Q: The target is a subtilisin inhibitor domain-containing protein: MASLFASGLLAAPLIATGTASAAPPETDLVLAVYQEETGIESSRLTCDPAAGDHRAAQAACGEIEAAAGDFTQLAGTEPQVCTFDYRPVTVVAFGSWRGTPVQYVEEFPNRCVMEQETGTVFSF

The starting nanobody, numbered sequentially, is: QLQLVESGGGLVQAGGSMRLSCAASGSIIGSRMGWHRQAPGKQRELVAAIFTRARMYDDSVKGRFTISRDNTKNTVYLQMNSLKVEDTAVYYCARFIRGMLVPIYWGQGTQVTVSS

Backbone model:
């Protein structure tokens, strides 16, 4: 994986077979956030080392590692009071974490709740 | 079929405190839960909601009410402090669908009456 920046599509096609497994465990994720007001925003994140166009790549990688790659177990910030304003946010993570496929989709009523539930992973 | 049973309501003096409980018949892990209330002659309104970690409150109760959960007991709580006469209502527990605040299961409600 030579290109680490500015690429929404990345892959050195190096794997000889999809099921053989991996020489180095790779983390290569496409993260996306959708809101009606702003449309789709996306970021590419790699880990070990942390890179990609995520503005907080190292923190995001640490949060995913603390959840053992399970996005449903992300540890967000301590609870703060969120408003009842309804501006729904959809988040998506797709790709691999240390060689394991990731497919995650979740909806939140607003960004305050999304950030408290997911930390920095979808804040780019 | 998920069942939700509220308890802990009753009569309390203004300025007092009360804790409501909502026992679920099944696991609430990963679920999104909330408390609504319906005062006499009013529409039912969302008061508080809880996600895995995030909590939301209506402005009228923020700072006075605290929603919490105990996943090992499949129970959601509403701690109500500094109660006011206008908090008098039937309080309902609800479970929401996905990330939306759209209830799909309701309890039967518990009456809270705040006297002056």
């Amino acid at each position: 994986m030579a290109s680490l920046f500015a690429s929404g599509l990345l892959a050195a096609p190096l794997i000889a077979t999809g099921t053989a497994s991996a020489a180095p465990p790779e983390t290569d994720l496409v993260l996306a956030v959708y809101q009606e007001e702003t449309g789709i925003e996306s970021s590419r994140l790699t880990c070990d080392p942390a890179a990609g166009d995520h503005r907080a790549a190292q923190a995001a990688c640490g949060e995913i590692e603390a959840a053992a790659g399970d996005f449903t177990q992300l540890a967000g910030t301590e609870p703060q009071v969120c408003t009842f304003d309804y501006r729904p946010v959809t988040v998506v993570a797709f790709g691999s974490w240390r060689g394991t496929p990731v497919q995650y989709v979740e909806e939140f009523p607003n960004r305050c709740v999304m950030e408290q539930e997911t930390g920095t992973v979808f804040s780019f | 079929q998920l069942q939700l049973v509220e308890s802990g309501g009753g009569l309390v003096q203004a300025g007092g405190s009360m804790r409501l409980s909502c026992a679920a018949s099944g696991s609430i892990i990963g679920s999104r839960m909330g408390w609504h209330r319906q005062a006499p002659g009013k529409q039912r309104e969302l008061v508080a909601a809880i996600f895995t970690r995030a909590r939301m409150y209506d402005d009228s109760v923020k700072g006075r009410f605290t929603i919490s959960r105990d996943n090992t007991k499949n129970t959601v709580y509403l701690q109500m402090n500094s109660l006011k006469v206008e908090d008098t209502a039937v309080y309902y527990c609800a479970r929401f669908i996905r990330g939306m605040l759209v209830p799909i299961y309701w309890g039967q409600g518990t009456q809270v009456t705040v006297s002056s």

A: All structures and outcomes here come from comparing computed models of the complex, and none is measured.

Q: The first trial is R53P. In the binder's CDR2, R53 rests against target A75 and hydrogen-bonds to the target's G76 backbone, while its own backbone bonds to target E117. Does the change weaken predicted binding?

A: Yes, greatly, so the starting design remains the reference. No reliable pose emerges. Proline lacks a backbone NH and restricts the loop's shape, either of which could disrupt the bond to E117.

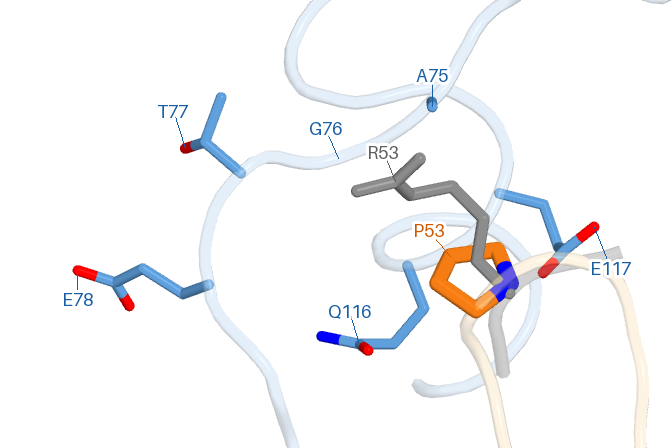
R53P near target A75, G76 and E117, with the old side chain gray, the new one orange and target residues blue. Only one of the repeated predictions is pictured each time, with dashes for its possible hydrogen bonds; the description keeps to bonds found in a majority of the models.

Q: Binder T52 and R55 use their backbones to bond to target E117 and C82, respectively. Would T52Y+R55W strengthen the modelled grip?

A: No, the predicted grip is far weaker, and the binder's placement is uncertain. Two large rings may crowd the loop, though neither can be blamed alone.

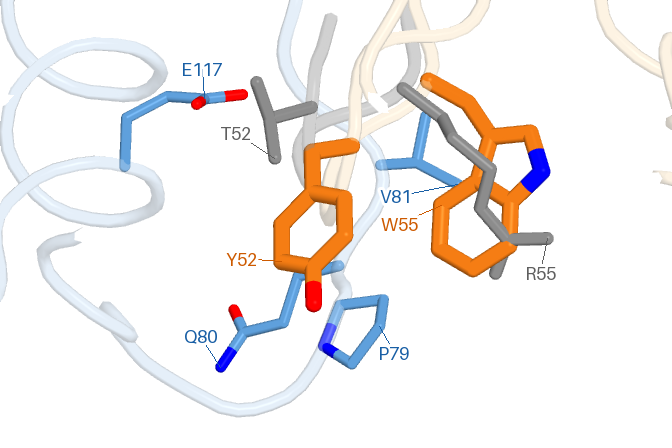
T52Y+R55W beside target P79, Q80, V81 and E117.

Q: R55L+M56I alters binder R55 and its neighbor M56, which lies against target C82, F84, P109 and V113. How does the result compare with the reference?

A: It is predicted to bind worse. L55 adds contact with target V81, but I56 keeps only F84 and V113, and other contacts shift. Losing methionine's reach may matter, although the pair hides each change's share.

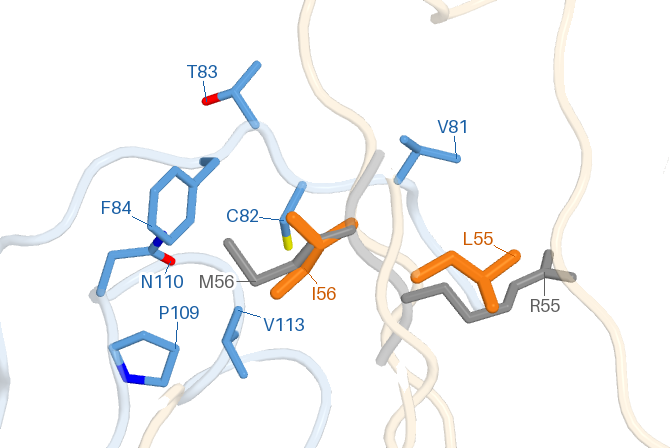
R55L+M56I with target V81, C82, F84, P109 and V113.

Q: In the binder's CDR3, L101 touches target P109. Does L101Q make a weaker binder in the model?

A: Yes, predicted binding drops. Q101 meets target Y86 instead, and a polar amide is probably a poor substitute for leucine against the nonpolar proline ring.

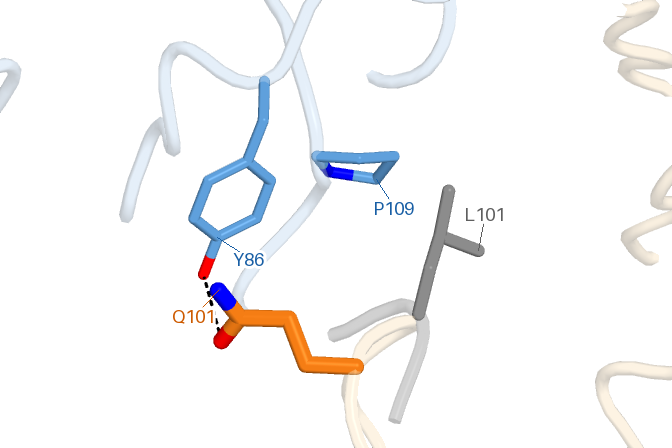
L101Q near target Y86 and P109.

Q: Binder Y57 leans on target V81. Would Y57E tighten the predicted hold?

A: No, it is expected to loosen it sharply, and no dependable pose results. Replacing an aromatic ring with a charge beside valine likely sacrifices hydrophobic packing.

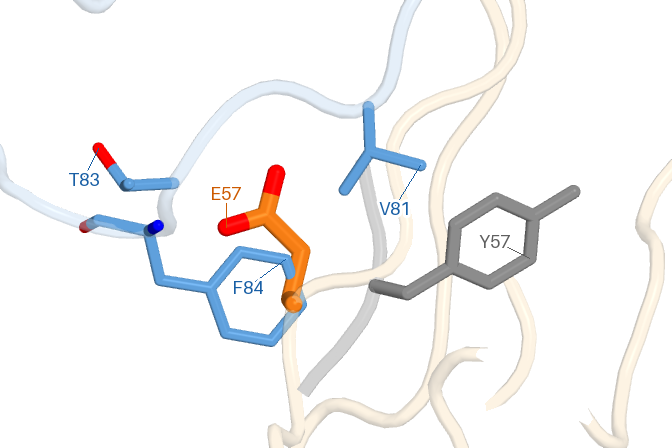
Y57E laid onto the earlier design's pose, beside target V81, T83 and F84.

Q: Binder A54 nestles against target V113, Q116 and E117, with a backbone bond to E117. Following A54W, how does the binder compare with the reference?

A: Its computed binding is far worse, with no trustworthy placement. The space that accommodates a methyl group is probably too tight for tryptophan.

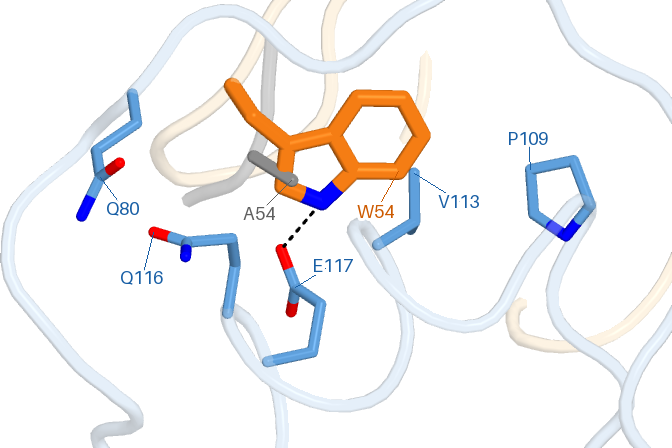
A54W with target V113, Q116 and E117.

Q: Binder R55 pairs its backbone with that of target C82. Does R55N alone weaken predicted binding?

A: Yes, it comes out weaker in the model. N55 retains that bond, so the contacts do not explain the loss.

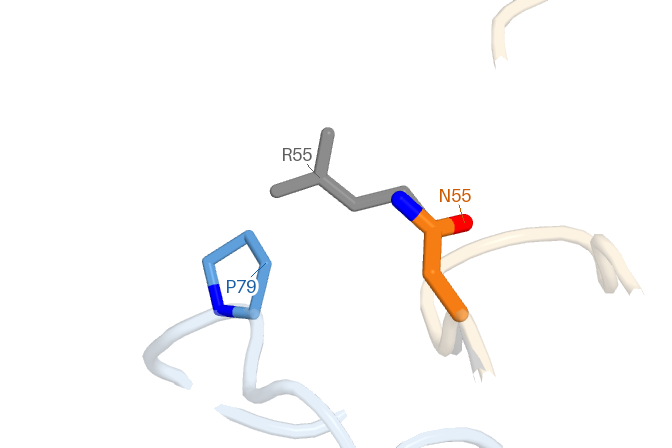
R55N beside target P79.

Q: In CDR1, binder R32 forms a salt bridge with target E106 and bonds to the target's E107 backbone. Would R32N strengthen the modelled grip?

A: No, the predicted grip weakens. N32 makes no lasting contact, presumably because it is too short and lacks the charge to pair with glutamate.

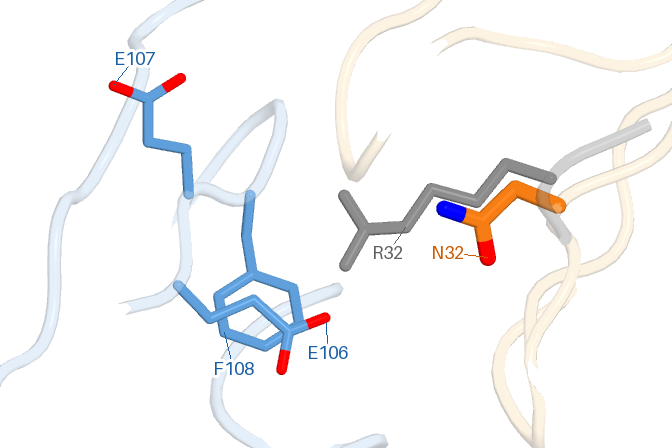
R32N near target E106, E107 and F108.

Q: R53G+R55I replaces two binder arginines, the first contacting target A75, G76 and E117, the second target C82. How does this compare with the reference?

A: It is predicted to bind better and becomes the reference. Both new residues form backbone bonds with target Q80, the E117 and C82 bonds persist, and I55 covers target P79 and V81. Binder R32 also gains a salt bridge to E117, though a few contacts elsewhere disappear. Flexible glycine and strand-favoring isoleucine may help the backbones pair, but the credit belongs to the combination.

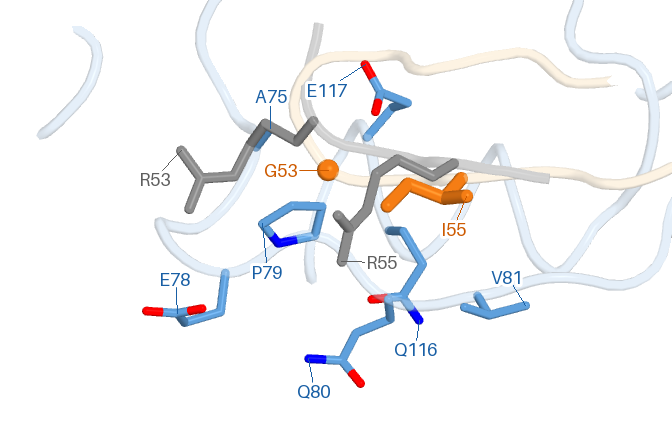
R53G+R55I with target P79, Q80, V81 and E117.

Q: Binder F51, in CDR2, sits against target V113 and E117. Does F51M make this a weaker binder in the model?

A: Yes, it is predicted to be much weaker. M51 touches the same residues, binder T52 trades contact with target A75 for another bond to E117, and binder M100 reaches target F108. These shifts do not account for so large a drop.

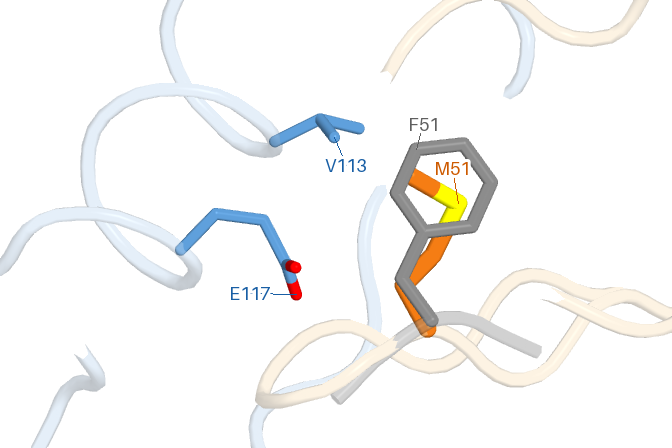
F51M beside target V113 and E117.

Q: Binder T52 touches target A75 in the reference, and its backbone bonds to target E117. Would T52W improve the predicted hold?

A: No, computed binding falls steeply and the pose is unresolved. Together with the earlier pair containing T52Y, this suggests there is little room for a ring.

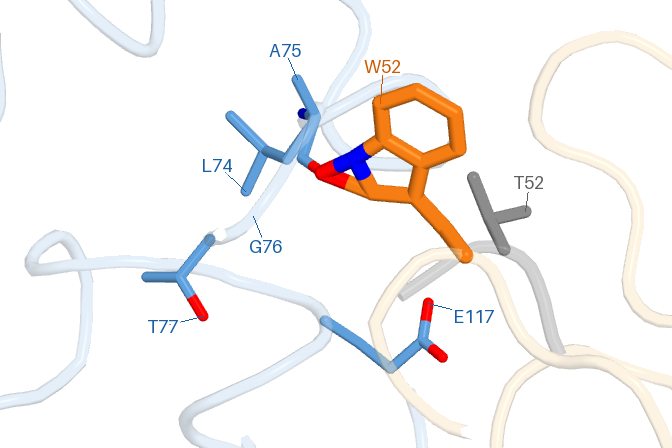
T52W near target L74, A75, G76 and E117.

Q: In CDR3, binder R98 contacts target T72 and forms a salt bridge with target E106. Following R98G, how does the binder compare?

A: It binds better than the reference in the model, and the change is kept. G98 only grazes E106, but binder M100 gains target F108 and P109, and binder M56 gains target C82. Glycine may let CDR3 settle onto this nonpolar patch, outweighing the lost salt bridge.

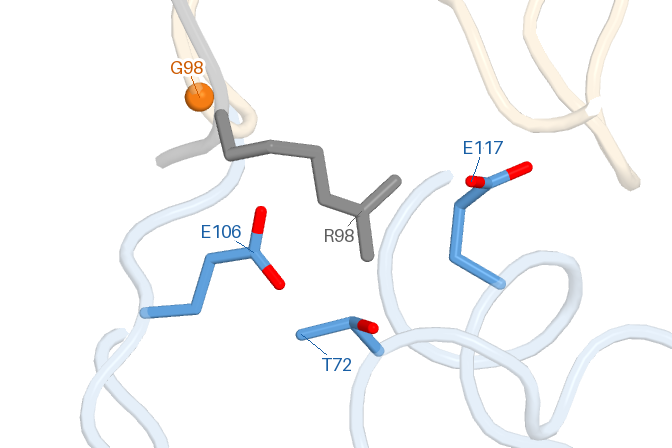
R98G with target T72, E106 and E117.

Q: With G98 in place, binder F51 still meets target V113 and E117. Does F51M weaken predicted binding in this background?

A: No, predicted binding is stronger, and this becomes the reference. M51 keeps both partners, binder T52 again swaps target A75 for a bond to E117, and the backbone of binder G30 now bonds to target Q73. The two F51M trials differ only at binder position 98, so removing that arginine may let the loops adjust around methionine.

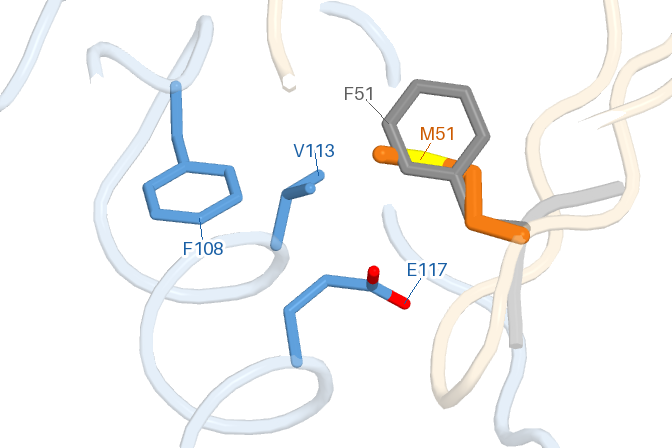
F51M near target F108, V113 and E117.

Q: Binder R32 now bridges to both target E106 and E117. Would R32S strengthen the modelled grip?

A: No, a weaker grip is predicted. S32 has no stable partner, and the newly gained bonds from binder G30 and T52 vanish. As with R32N, a short neutral side chain seems unable to serve this acidic patch.

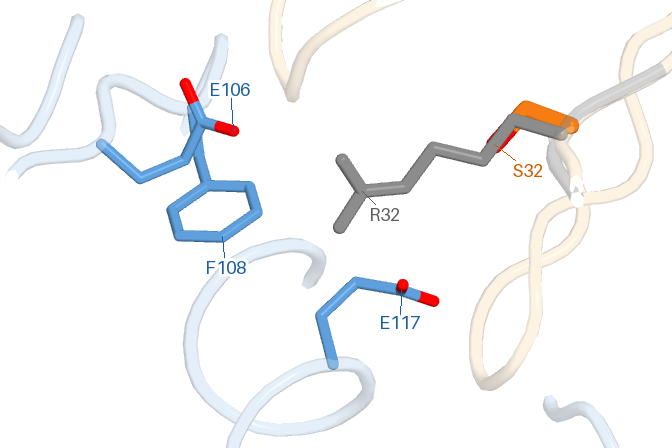
R32S beside target E106, F108 and E117.

Q: The backbone of binder G53 bonds to target Q80 and E117. How does G53D compare with the reference?

A: It is expected to bind far worse. D53 contacts target A75, G76 and Q116 and keeps the E117 bond, but loses Q80, while binder G30 loses target Q73. A side chain here may disturb the backbone pairing, and a negative charge near E117 could add to the cost.

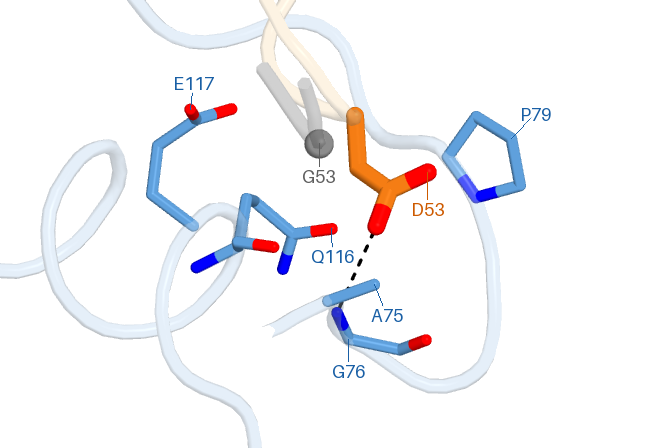
G53D with target A75, G76, Q116 and E117.

Q: Binder I50 has no persistent target contact, while I55 lies on target P79 and V81 and bonds to the Q80 and C82 backbones. Does I50A+I55V weaken predicted binding?

A: Yes, by a large margin in the model. V55 keeps the bonds but loses the packing, and binder G53 lets go of Q80. Valine may be too short, or A50 may support the loop poorly; this trial cannot separate the two.

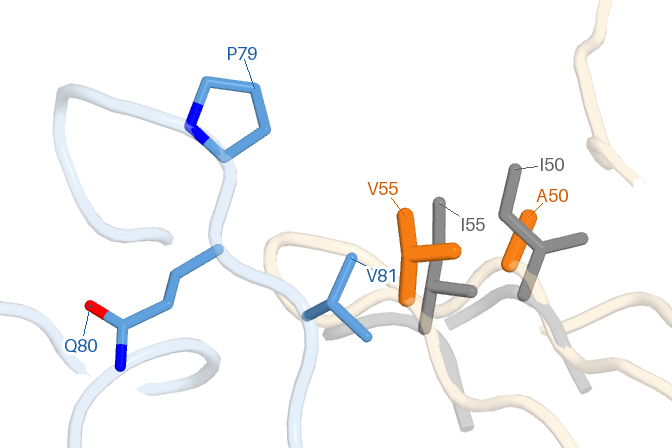
I50A+I55V with target P79, Q80 and V81.

Q: G53Y+Y57R replaces the binder glycine bonded to target Q80 and E117 and the tyrosine touching target V81. Would it tighten the computed hold?

A: No, the predicted hold is much weaker. Y53 spreads over the target loop from A75 to P79 but loses the Q80 bond, while R57 keeps V81 and adds a backbone bond to target C82. Binder G30, A54 and I55 lose target Q73, V113 and P79, respectively, so the pair may displace more useful interactions than it adds.

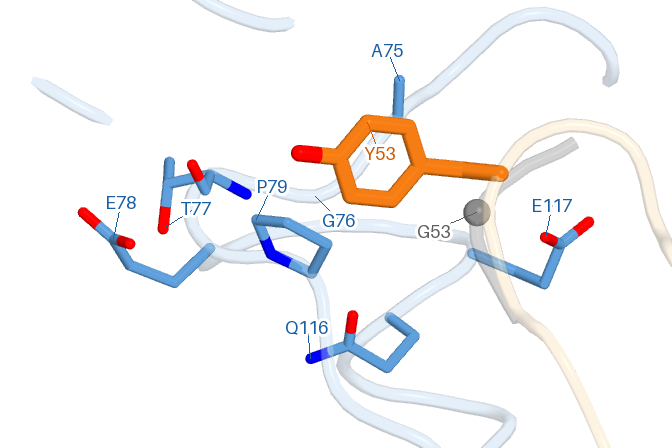
G53Y near target A75, G76, T77, E78 and P79.

Q: I50V trims a binder residue that makes no regular contact with the target. How does it compare with the reference?

A: It is predicted to bind comparably, and the reference keeps I50. V50 likewise has no steady target partner, and probably preserves the local structure.

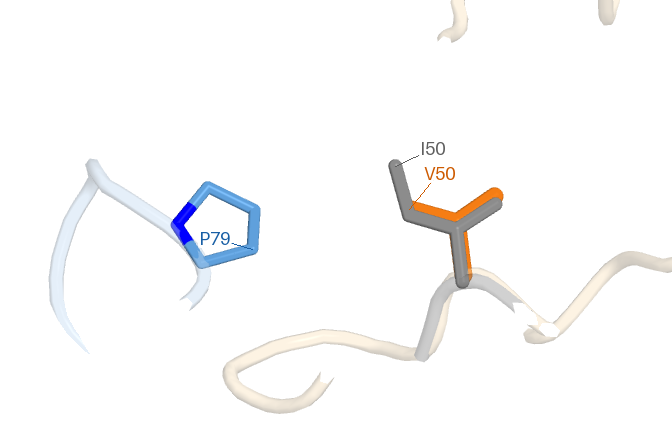
I50V with target P79.

Q: Binder I55 covers target P79 and V81 and pairs with the Q80 and C82 backbones. Does I55Y make a weaker binder in the model?

A: Yes, predicted binding is far weaker. Y55 retains those contacts, but binder G53 loses its bond to Q80 and binder A54 loses target V113. The larger ring may push its neighbors out of position.

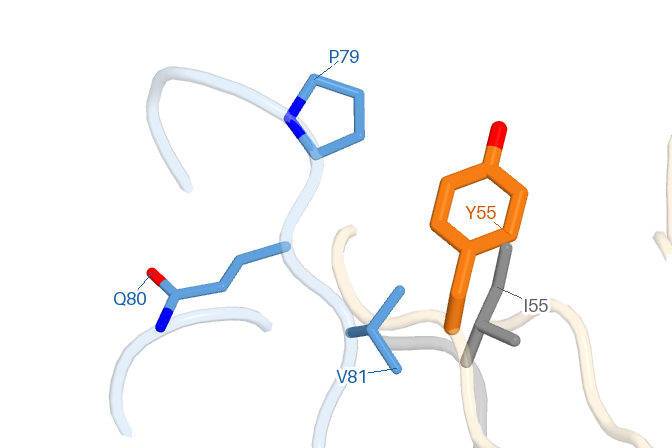
I55Y beside target P79, Q80 and V81.

Q: Which design is best overall?

A: The one carrying F51M+R53G+R55I+R98G, which has a confidently modelled interface and is predicted to bind far better than the start: QLQLVESGGGLVQAGGSMRLSCAASGSIIGSRMGWHRQAPGKQRELVAAIMTGAIMYDDSVKGRFTISRDNTKNTVYLQMNSLKVEDTAVYYCARFIGGMLVPIYWGQGTQVTVSS

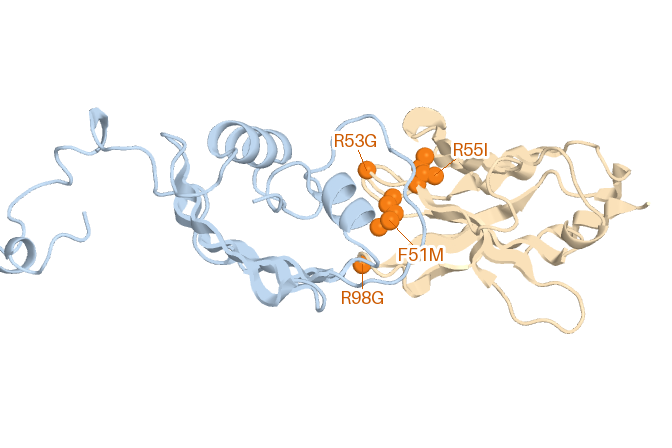
The whole final complex, with the target pale blue, the binder pale orange and side chains that differ from the start as orange spheres.

Q: What does this target want from a binder?

A: The predictions favor a compact CDR2 whose backbone pairs with target Q80 and C82 and bonds to target E117. On the binder, that means small residues at T52, G53 and A54, followed by I55, M56 and Y57 to cover the target's nonpolar P79, V81, F84 and V113. They also favor the binder's long, positive R32 for target E106 and E117, and glycine at binder position 98, with M100 lying against target Y86, F108 and P109. Binder M51 is favored only once G98 is present.

The models argue against bulky rings at binder positions 52 to 55, though some appear only in paired changes. They also disfavor proline or aspartate at 53, glutamate at 57, glutamine at 101 and short neutral residues at 32.